# Nanobody substitutions against a possible adhesin/hemolysin

The target was a possible adhesin/hemolysin from Eubacteriales, perhaps a single domain of it.

Target sequence: MFESALGYNKSNADVLMKQIYDKLSKSGAIVGKLDQYGQRYTVDMLIEGVNGKVATVRTGWILKTGSNIPELTTIYVK

Starting nanobody, numbered sequentially along the chain: QVQLQESGGGLVQAGGSLRLSCAASGSISSTDVVGWYRQAPGKQREFVAISFPRGNLYAGSVKGRFTISRDNAKNTVYLQMNSLEPEDTAVYYCNVRRGYVQYWGQGTQVTVSA

Predicted structure:
């Protein structure tokens, strides 16, 4: 899905991840479940592919109990 | 142990701005997660914004209007609130999260009139 839609794969995944982190604070978050593992968030963002295409990507995050860094848990093109 | 005290709330007309401050009695570490939450009468407390070492997260309802910041040297967390709407009326609570422990302030009232 990511390769055909946006041209990202294992060899250039760091470019995708940099864009995601750069856009995280510029996007609205929808708060998700809070449980013993942590507080979850969903953040939709526009991602530019290395192939010049643009798509809306849904990202899922968890701020684990005891952690100070949200961790990406899910990612997919909408 | 950290004690938090919010200030800067008050009555403001829609479209106006307020800056909330949250003074901590102890040190705020650069690795702490700091945040703002709010609670309107009869509703549950809801997420507004958090700041963590690498960035910020905002509720969709406040994105683009509110900005969280902090001054670790002054042990103070801020919330700049612009383009205020009546639906922003609530008690605003400061939160500092350090590992498994959370510290909460007592809250400051923000009232936005139409």
């Amino acid at each position: 899905m990511f390769e055909s839609a946006l041209g990202y794969n294992k060899s250039n995944a760091d470019v995708l991840m940099k864009q995601i982190y750069d856009k995280l604070s510029k996007s609205g978050a929808i708060v998700g479940k809070l449980d013993q593992y942590g507080q979850r968030y969903t953040v939709d963002m526009l991602i530019e592919g290395v192939n010049g295409k643009v798509a809306t990507v849904r990202t899922g995050w968890i701020l684990k109990t005891g952690s100070n860094i949200p961790e990406l848990t899910t990612i997919y093109v909408k | 142990q950290v004690q938090l005290q919010e200030s800067g709330g008050g009555l403001v007309q829609a479209g106006g701005s307020l800056r909330l401050s949250c003074a901590a009695s102890g040190s705020i570490s650069s690795t702490d997660v700091v945040g703002w939450y709010r609670q309107a009468p009869g509703k549950q407390r809801e997420f507004v914004a958090i700041s963590f070492p690498r960035g910020n997260l905002y509720a969709g309802s406040v994105k683009g209007r509110f900005t969280i910041s902090r001054d670790n040297a002054k042990n103070t967390v801020y919330l700049q609130m612009n383009s205020l709407e009546p639906e922003d009326t609530a008690v605003y609570y400061c939160n500092v999260r350090r590992g498994y422990v959370q510290y909460w302030g007592q809250g400051t009232q923000v009232t936005v009139s139409a």

All structures and binding outcomes here were predicted from modeled interfaces, and none was measured.

1. G99→R, in CDR3, outperformed the starting design in silico. The glycine had only grazed target G66, whereas the arginine formed a backbone-to-backbone hydrogen bond with it. That bond did not use the side chain, so the benefit may have come from a less flexible loop. This variant became the template, the best design so far and the basis for further substitutions.

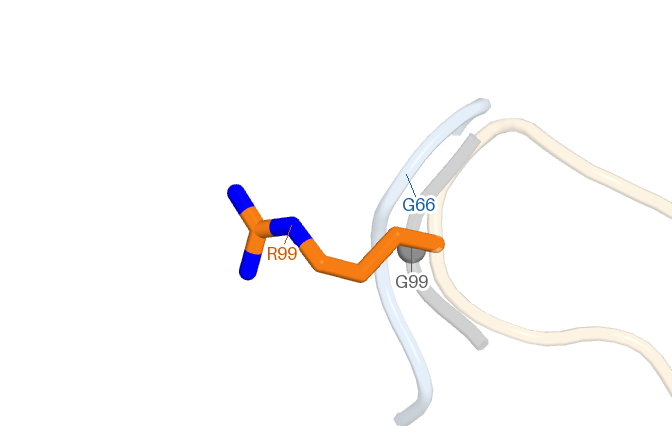
G99→R beside target G66, with the old side chain in gray, the new one in orange and the target in blue. In every panel, a dashed line is a polar contact in that particular model; the text follows the consensus of the predictions, so the two can differ.

2. I50→V, F52→L, P53→Y and Y58→R, all in CDR2, brought a large predicted gain. V50 packed against target Y41, which the isoleucine had only brushed, and L52 reached target L63 as well as P70. Y53 added packing on target I69 and a backbone hydrogen bond with N68, plausibly using the amide hydrogen that proline lacks. R58 kept the backbone pairing with target A29 and also bonded to the backbone of S25. No single substitution could be credited, and all four entered the template.

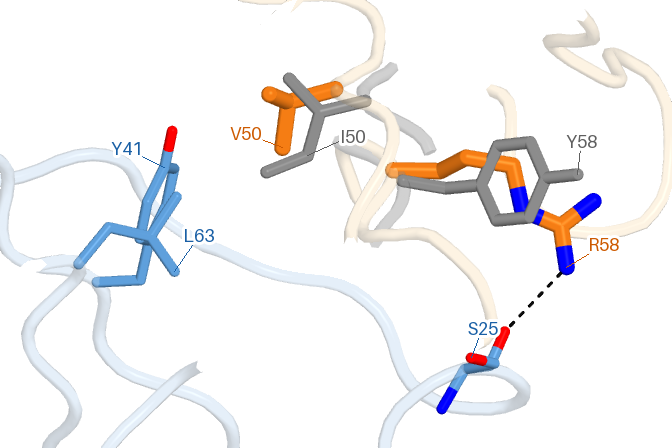
Y58→R and I50→V with target S25, Y41 and L63.

3. S30→D and T31→I in CDR1, with R58→D, were far inferior by the score. Neither new CDR1 residue held a steady contact, and the bond from binder position 30 to target N68 disappeared. D58 still paired with target A29 but lost S25, probably because aspartate is short and cannot donate a side-chain hydrogen bond to a backbone carbonyl.

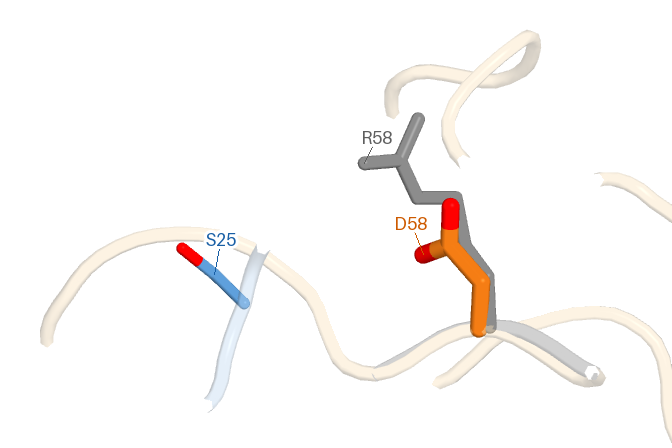
R58→D beside target S25.

4. The variant with S51→H and L57→I in CDR2 and R97→Q in CDR3 underperformed the template by a wide margin in silico. H51 lost a faint contact with target N68, and Q97 gave up packing on target Q39. I57 still lay against target L24 and Y41, but binder V50 lost its packing on Y41, as did binder Y100 on target Q36. The cost may have been spread over several sites.

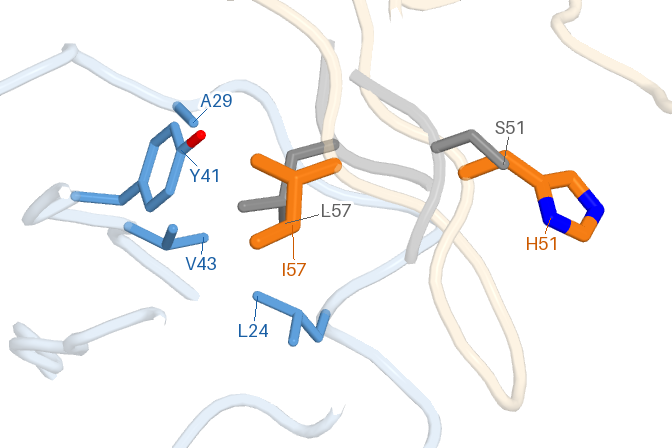
L57→I and S51→H with target L24, A29, Y41 and V43.

5. Together, L52→I, L57→R and R99→V were predicted to be strongly deleterious. The variant could not be placed reliably on the target, so its contacts were unknown. In the template, L52 had rested on target L63 and P70, and L57 on target L24 and Y41. A charge in the latter, largely nonpolar patch was a plausible cause, though it was not tested alone.

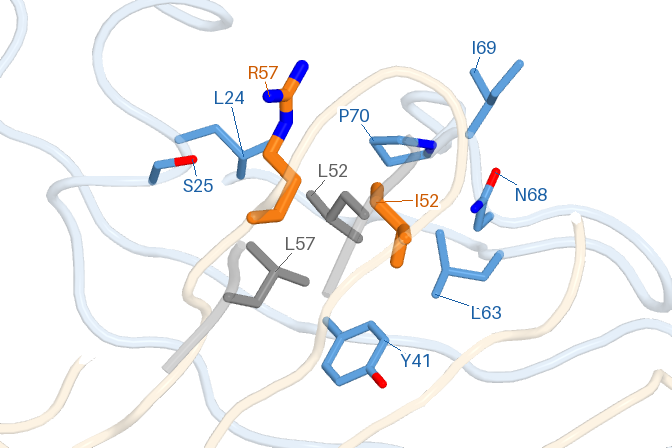
L57→R and L52→I laid onto the template's pose, with target L24, Y41, L63 and P70.

6. S30→F was predicted to be neutral and was not kept. Both residues bonded to target N68 through their own backbone, which may explain why a much larger side chain made little difference.

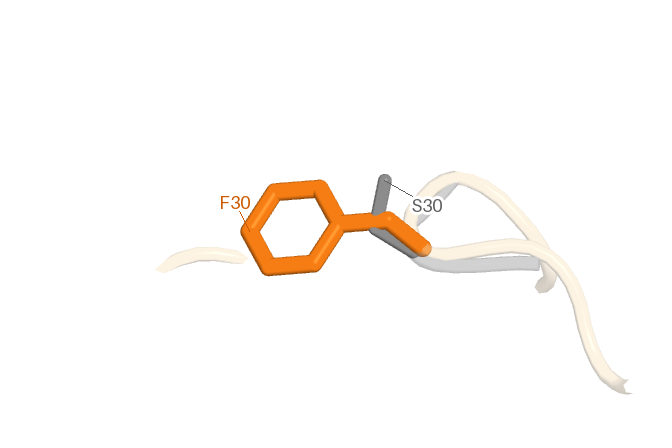
Close-up of S30→F in the binder.

7. A large predicted loss followed T31→Y, Y53→G, R99→G and Y100→R. No dependable binding geometry emerged. The substitutions removed two aromatic rings, that of Y53 from target N68 and I69 and that of Y100 from target Q36 and T65. They also reversed variant 1, and the new glycines may have loosened both CDR2 and CDR3.

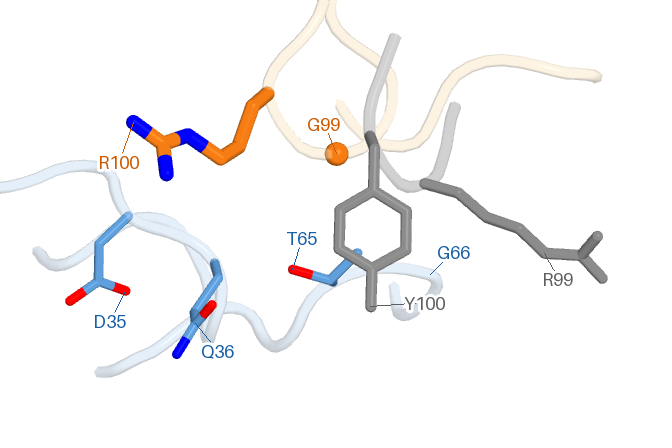
Y100→R and R99→G with target D35, Q36, T65 and G66.

8. With L57→I, R58→L and Y100→G, the variant was far inferior to the template by the score. Its position on the target was uncertain. Leucine could not supply the side-chain hydrogen bond that R58 had made to target S25, and glycine had nothing to replace the ring on target Q36 and T65, but the share of each substitution was unresolved.

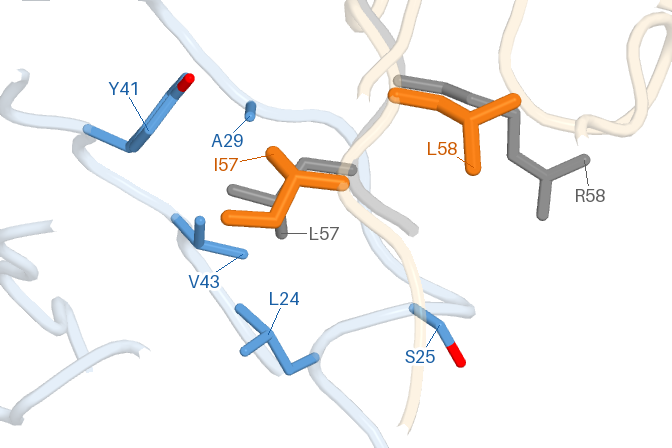
L57→I and R58→L with target L24, S25, A29 and Y41.

9. R99→H performed about as well as the template in silico, and the arginine stayed. By this stage R99 only skimmed target T65 and G66, while histidine packed against G66 to no clear advantage. This suggested that the predicted gain in variant 1 did not depend on arginine in particular.

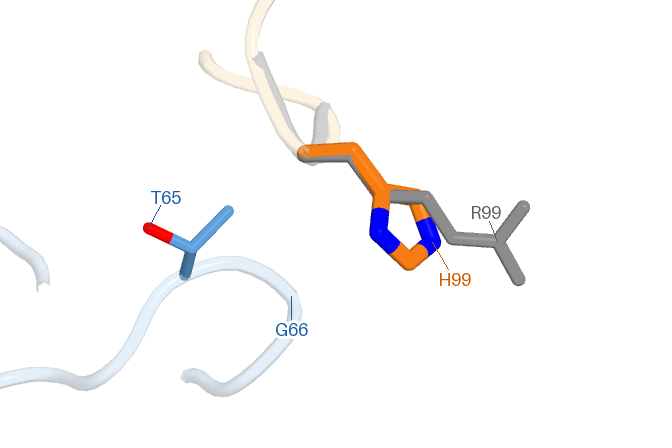
R99→H beside target T65 and G66.

10. R58→L alone produced a predicted loss. The backbone pairing with target A29 survived, but the hydrogen bond to the backbone of target S25 went, along with the bond from binder N56 to S25. The arginine side chain therefore seemed to help hold this stretch of CDR2 against the target's helix.

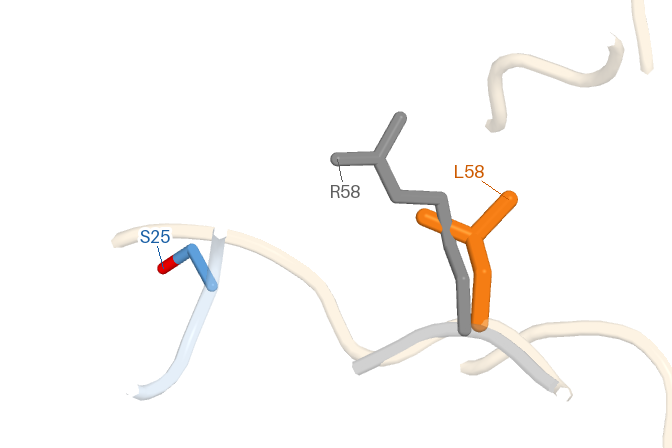
R58→L beside target S25.

11. S30→E, T31→V, Y53→I and L57→A underperformed heavily in silico. Modeling gave no trustworthy complex. Alanine was probably too small to fill the place of L57 against target L24 and Y41, although replacing the Y53 ring beside target N68 and I69, or altering CDR1, could also have contributed.

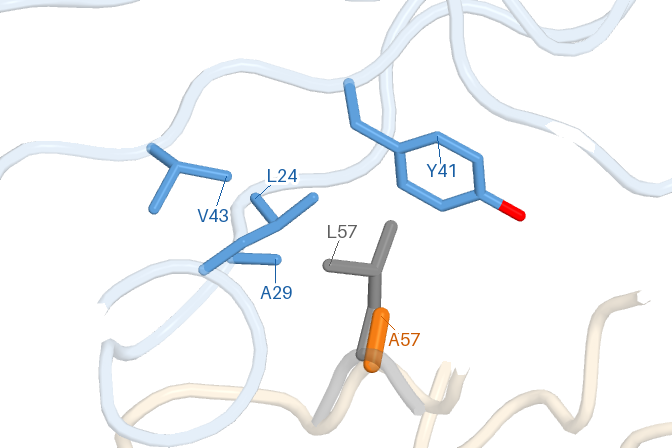
L57→A laid onto the template's pose, with target L24, A29, Y41 and V43.

12. The combination of Y53→N, N56→Q and R97→I was superior by the score. N53 preserved the tyrosine's backbone bond with target N68 and its packing on N68 and I69, so a ring was apparently unnecessary there. Q56 kept the backbone bond to target S25. I97 added target L34 to the existing Q39 contact, a natural pairing of aliphatic side chains. Binder Q102 also gained target L34, binder F47 gained target A29, and binder Y100 exchanged target T65 for D35. The added packing was a likely explanation, though no substitution was isolated. All three joined the template.

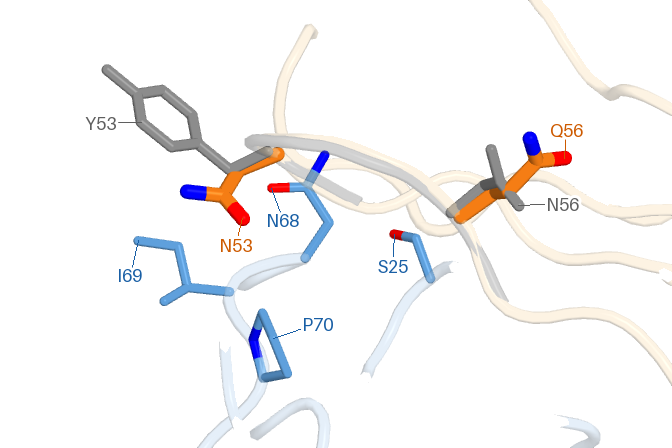
Y53→N and N56→Q with target S25, N68, I69 and P70.

13. T31→V, V33→T and Y100→R were predicted to be deleterious relative to the new template. Binder V31 gained packing on target G66, but the more polar T33 made only glancing contacts where valine had packed on target L63 and N68. R100 retained target Q36 and lost D35, despite their opposite charges. The lost packing may have outweighed the new contact.

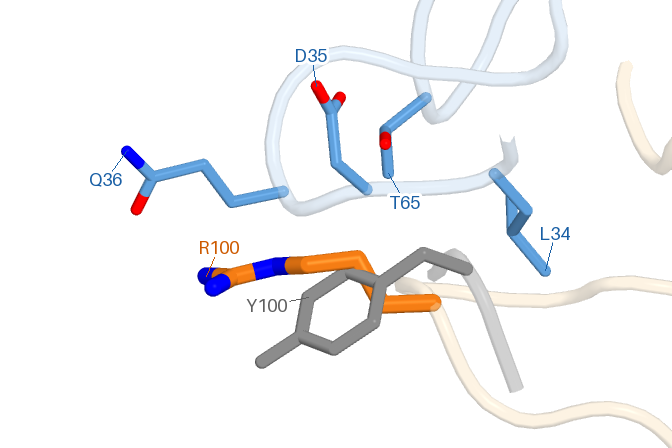
Y100→R with target L34, D35, Q36 and T65.

14. On its own, L57→Y caused a large predicted loss. The tyrosine kept target A29 and Y41 and reached W61 and P70, but left L24. Binder Q56 and R58 both lost their hydrogen bonds to target S25. The bulkier ring appeared to displace CDR2 from the helix, a cost its new contacts did not repay.

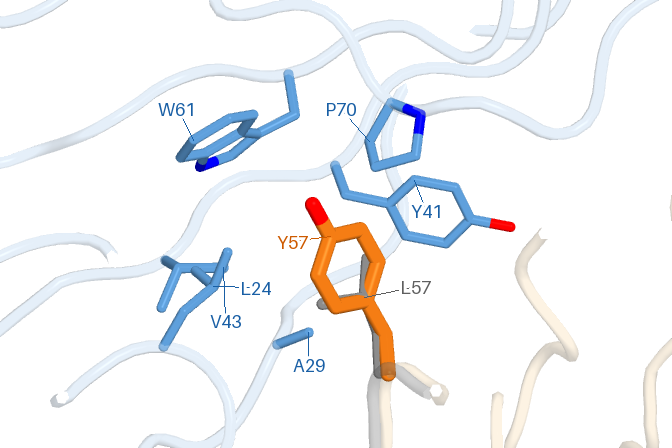
L57→Y with target L24, A29, Y41, W61 and P70.

15. L52→F, Q56→T, R58→Y and I97→R left the variant far inferior by the score. It had no reliable modeled placement. Three substitutions restored starting residues, removing the side chains that had added contacts with target L63, S25 and L34. Those starting residues had been compatible with a modeled complex before, so the old contacts did not fully explain the result.

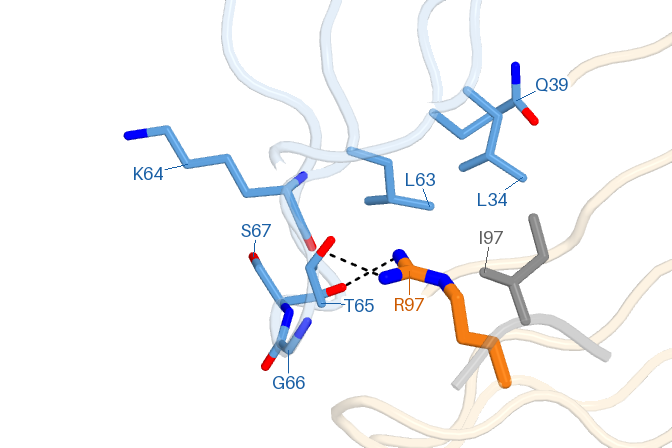
I97→R with target L34, Q39 and L63 through S67.

16. V33→T, V50→I, Q56→P and R58→S were predicted to be highly deleterious. The arrangement of the complex was too uncertain to assign contacts. Proline may have disturbed the backbone through which Q56 had bonded to target S25, and serine was probably too short to stand in for R58. The valines that had packed on target L63, N68 and Y41 were also gone.

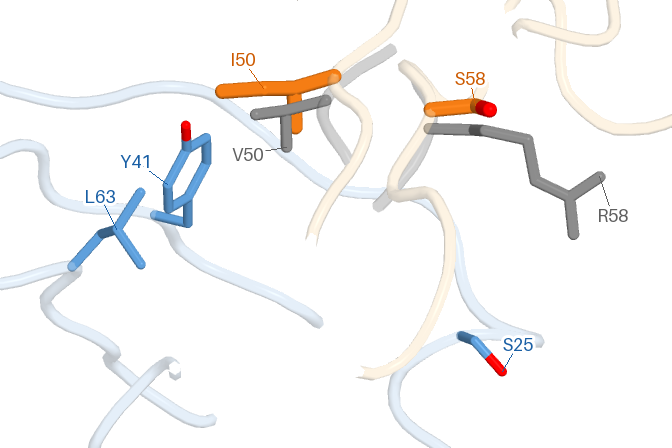
R58→S and V50→I with target S25, Y41 and L63.

17. The variant carrying L52→A, G55→I, I97→R and R99→G underperformed in silico. A52 kept target L63 and traded P70 for N68, while I55 picked up target L24 and P70, perhaps compensating in part. In CDR3, R97 only grazed target Q39, and neither it nor binder Q102 packed on target L34. G99 made only faint contacts, as the arginine had.

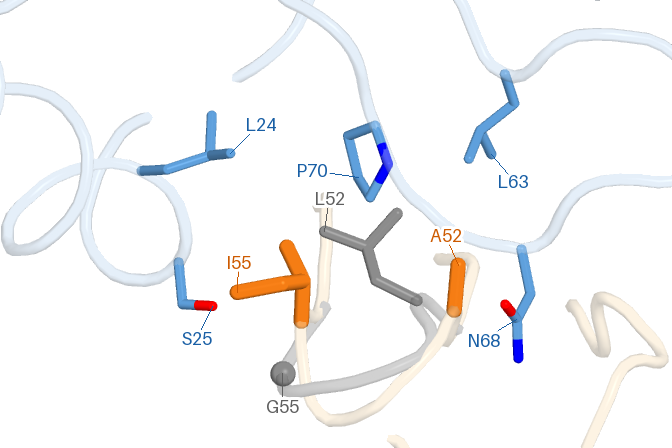
L52→A and G55→I with target L24, L63, N68 and P70.

18. T31→Q, D32→S and V50→M gave a predicted loss. Both new CDR1 residues gained backbone hydrogen bonds to target N68. However, M50 packed on target Q39 instead of Y41, and binder framework residue F47 also lost Y41. Covering that aromatic side chain may have mattered more than the extra bonds.

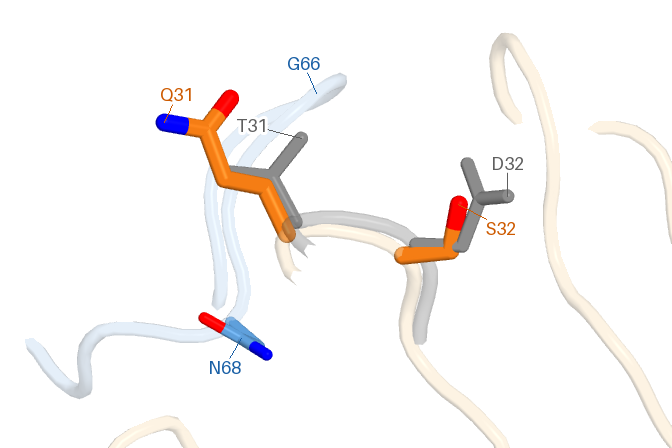
T31→Q and D32→S with target G66 and N68.

Variant 12 was the best design overall, far superior to the start by the score, and its interface was predicted with confidence. It carried I50→V, F52→L, P53→N, N56→Q, Y58→R, R97→I and G99→R.

Final sequence: QVQLQESGGGLVQAGGSLRLSCAASGSISSTDVVGWYRQAPGKQREFVAVSLNRGQLRAGSVKGRFTISRDNAKNTVYLQMNSLEPEDTAVYYCNVIRRYVQYWGQGTQVTVSA

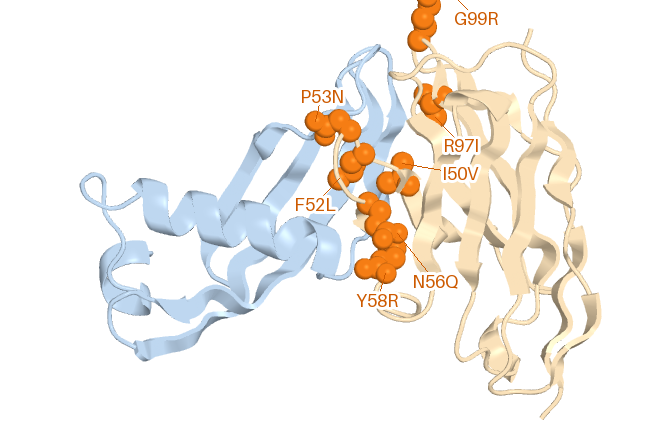
The final complex, with the target in pale blue, the binder in pale orange and side chains that differ from the start as orange spheres.

The predictions favored an interface centered on CDR2. Single substitutions supported leucine at binder position 57, against target L24, A29 and Y41, and arginine at 58, bonded to the backbone of target S25. They also favored arginine or histidine over glycine at binder position 99, while position 30 accepted serine or phenylalanine.

Less directly, combined substitutions favored aliphatic side chains: V33 and L52 around target L63, V50 on target Y41, and I97 on target L34. Binder position 53 paired with the backbone of target N68 as either tyrosine or asparagine. Binder Y100 covered target D35 and Q36, and framework residues F47 and K63 extended the contact surface.

The predictions disfavored tyrosine at binder position 57 and leucine at 58, and every combination that replaced L57, R58 or Y100 also underperformed in silico. New contacts did not pay when they came at the expense of the hydrogen bonds to target S25 or the packing on target Y41 and L34.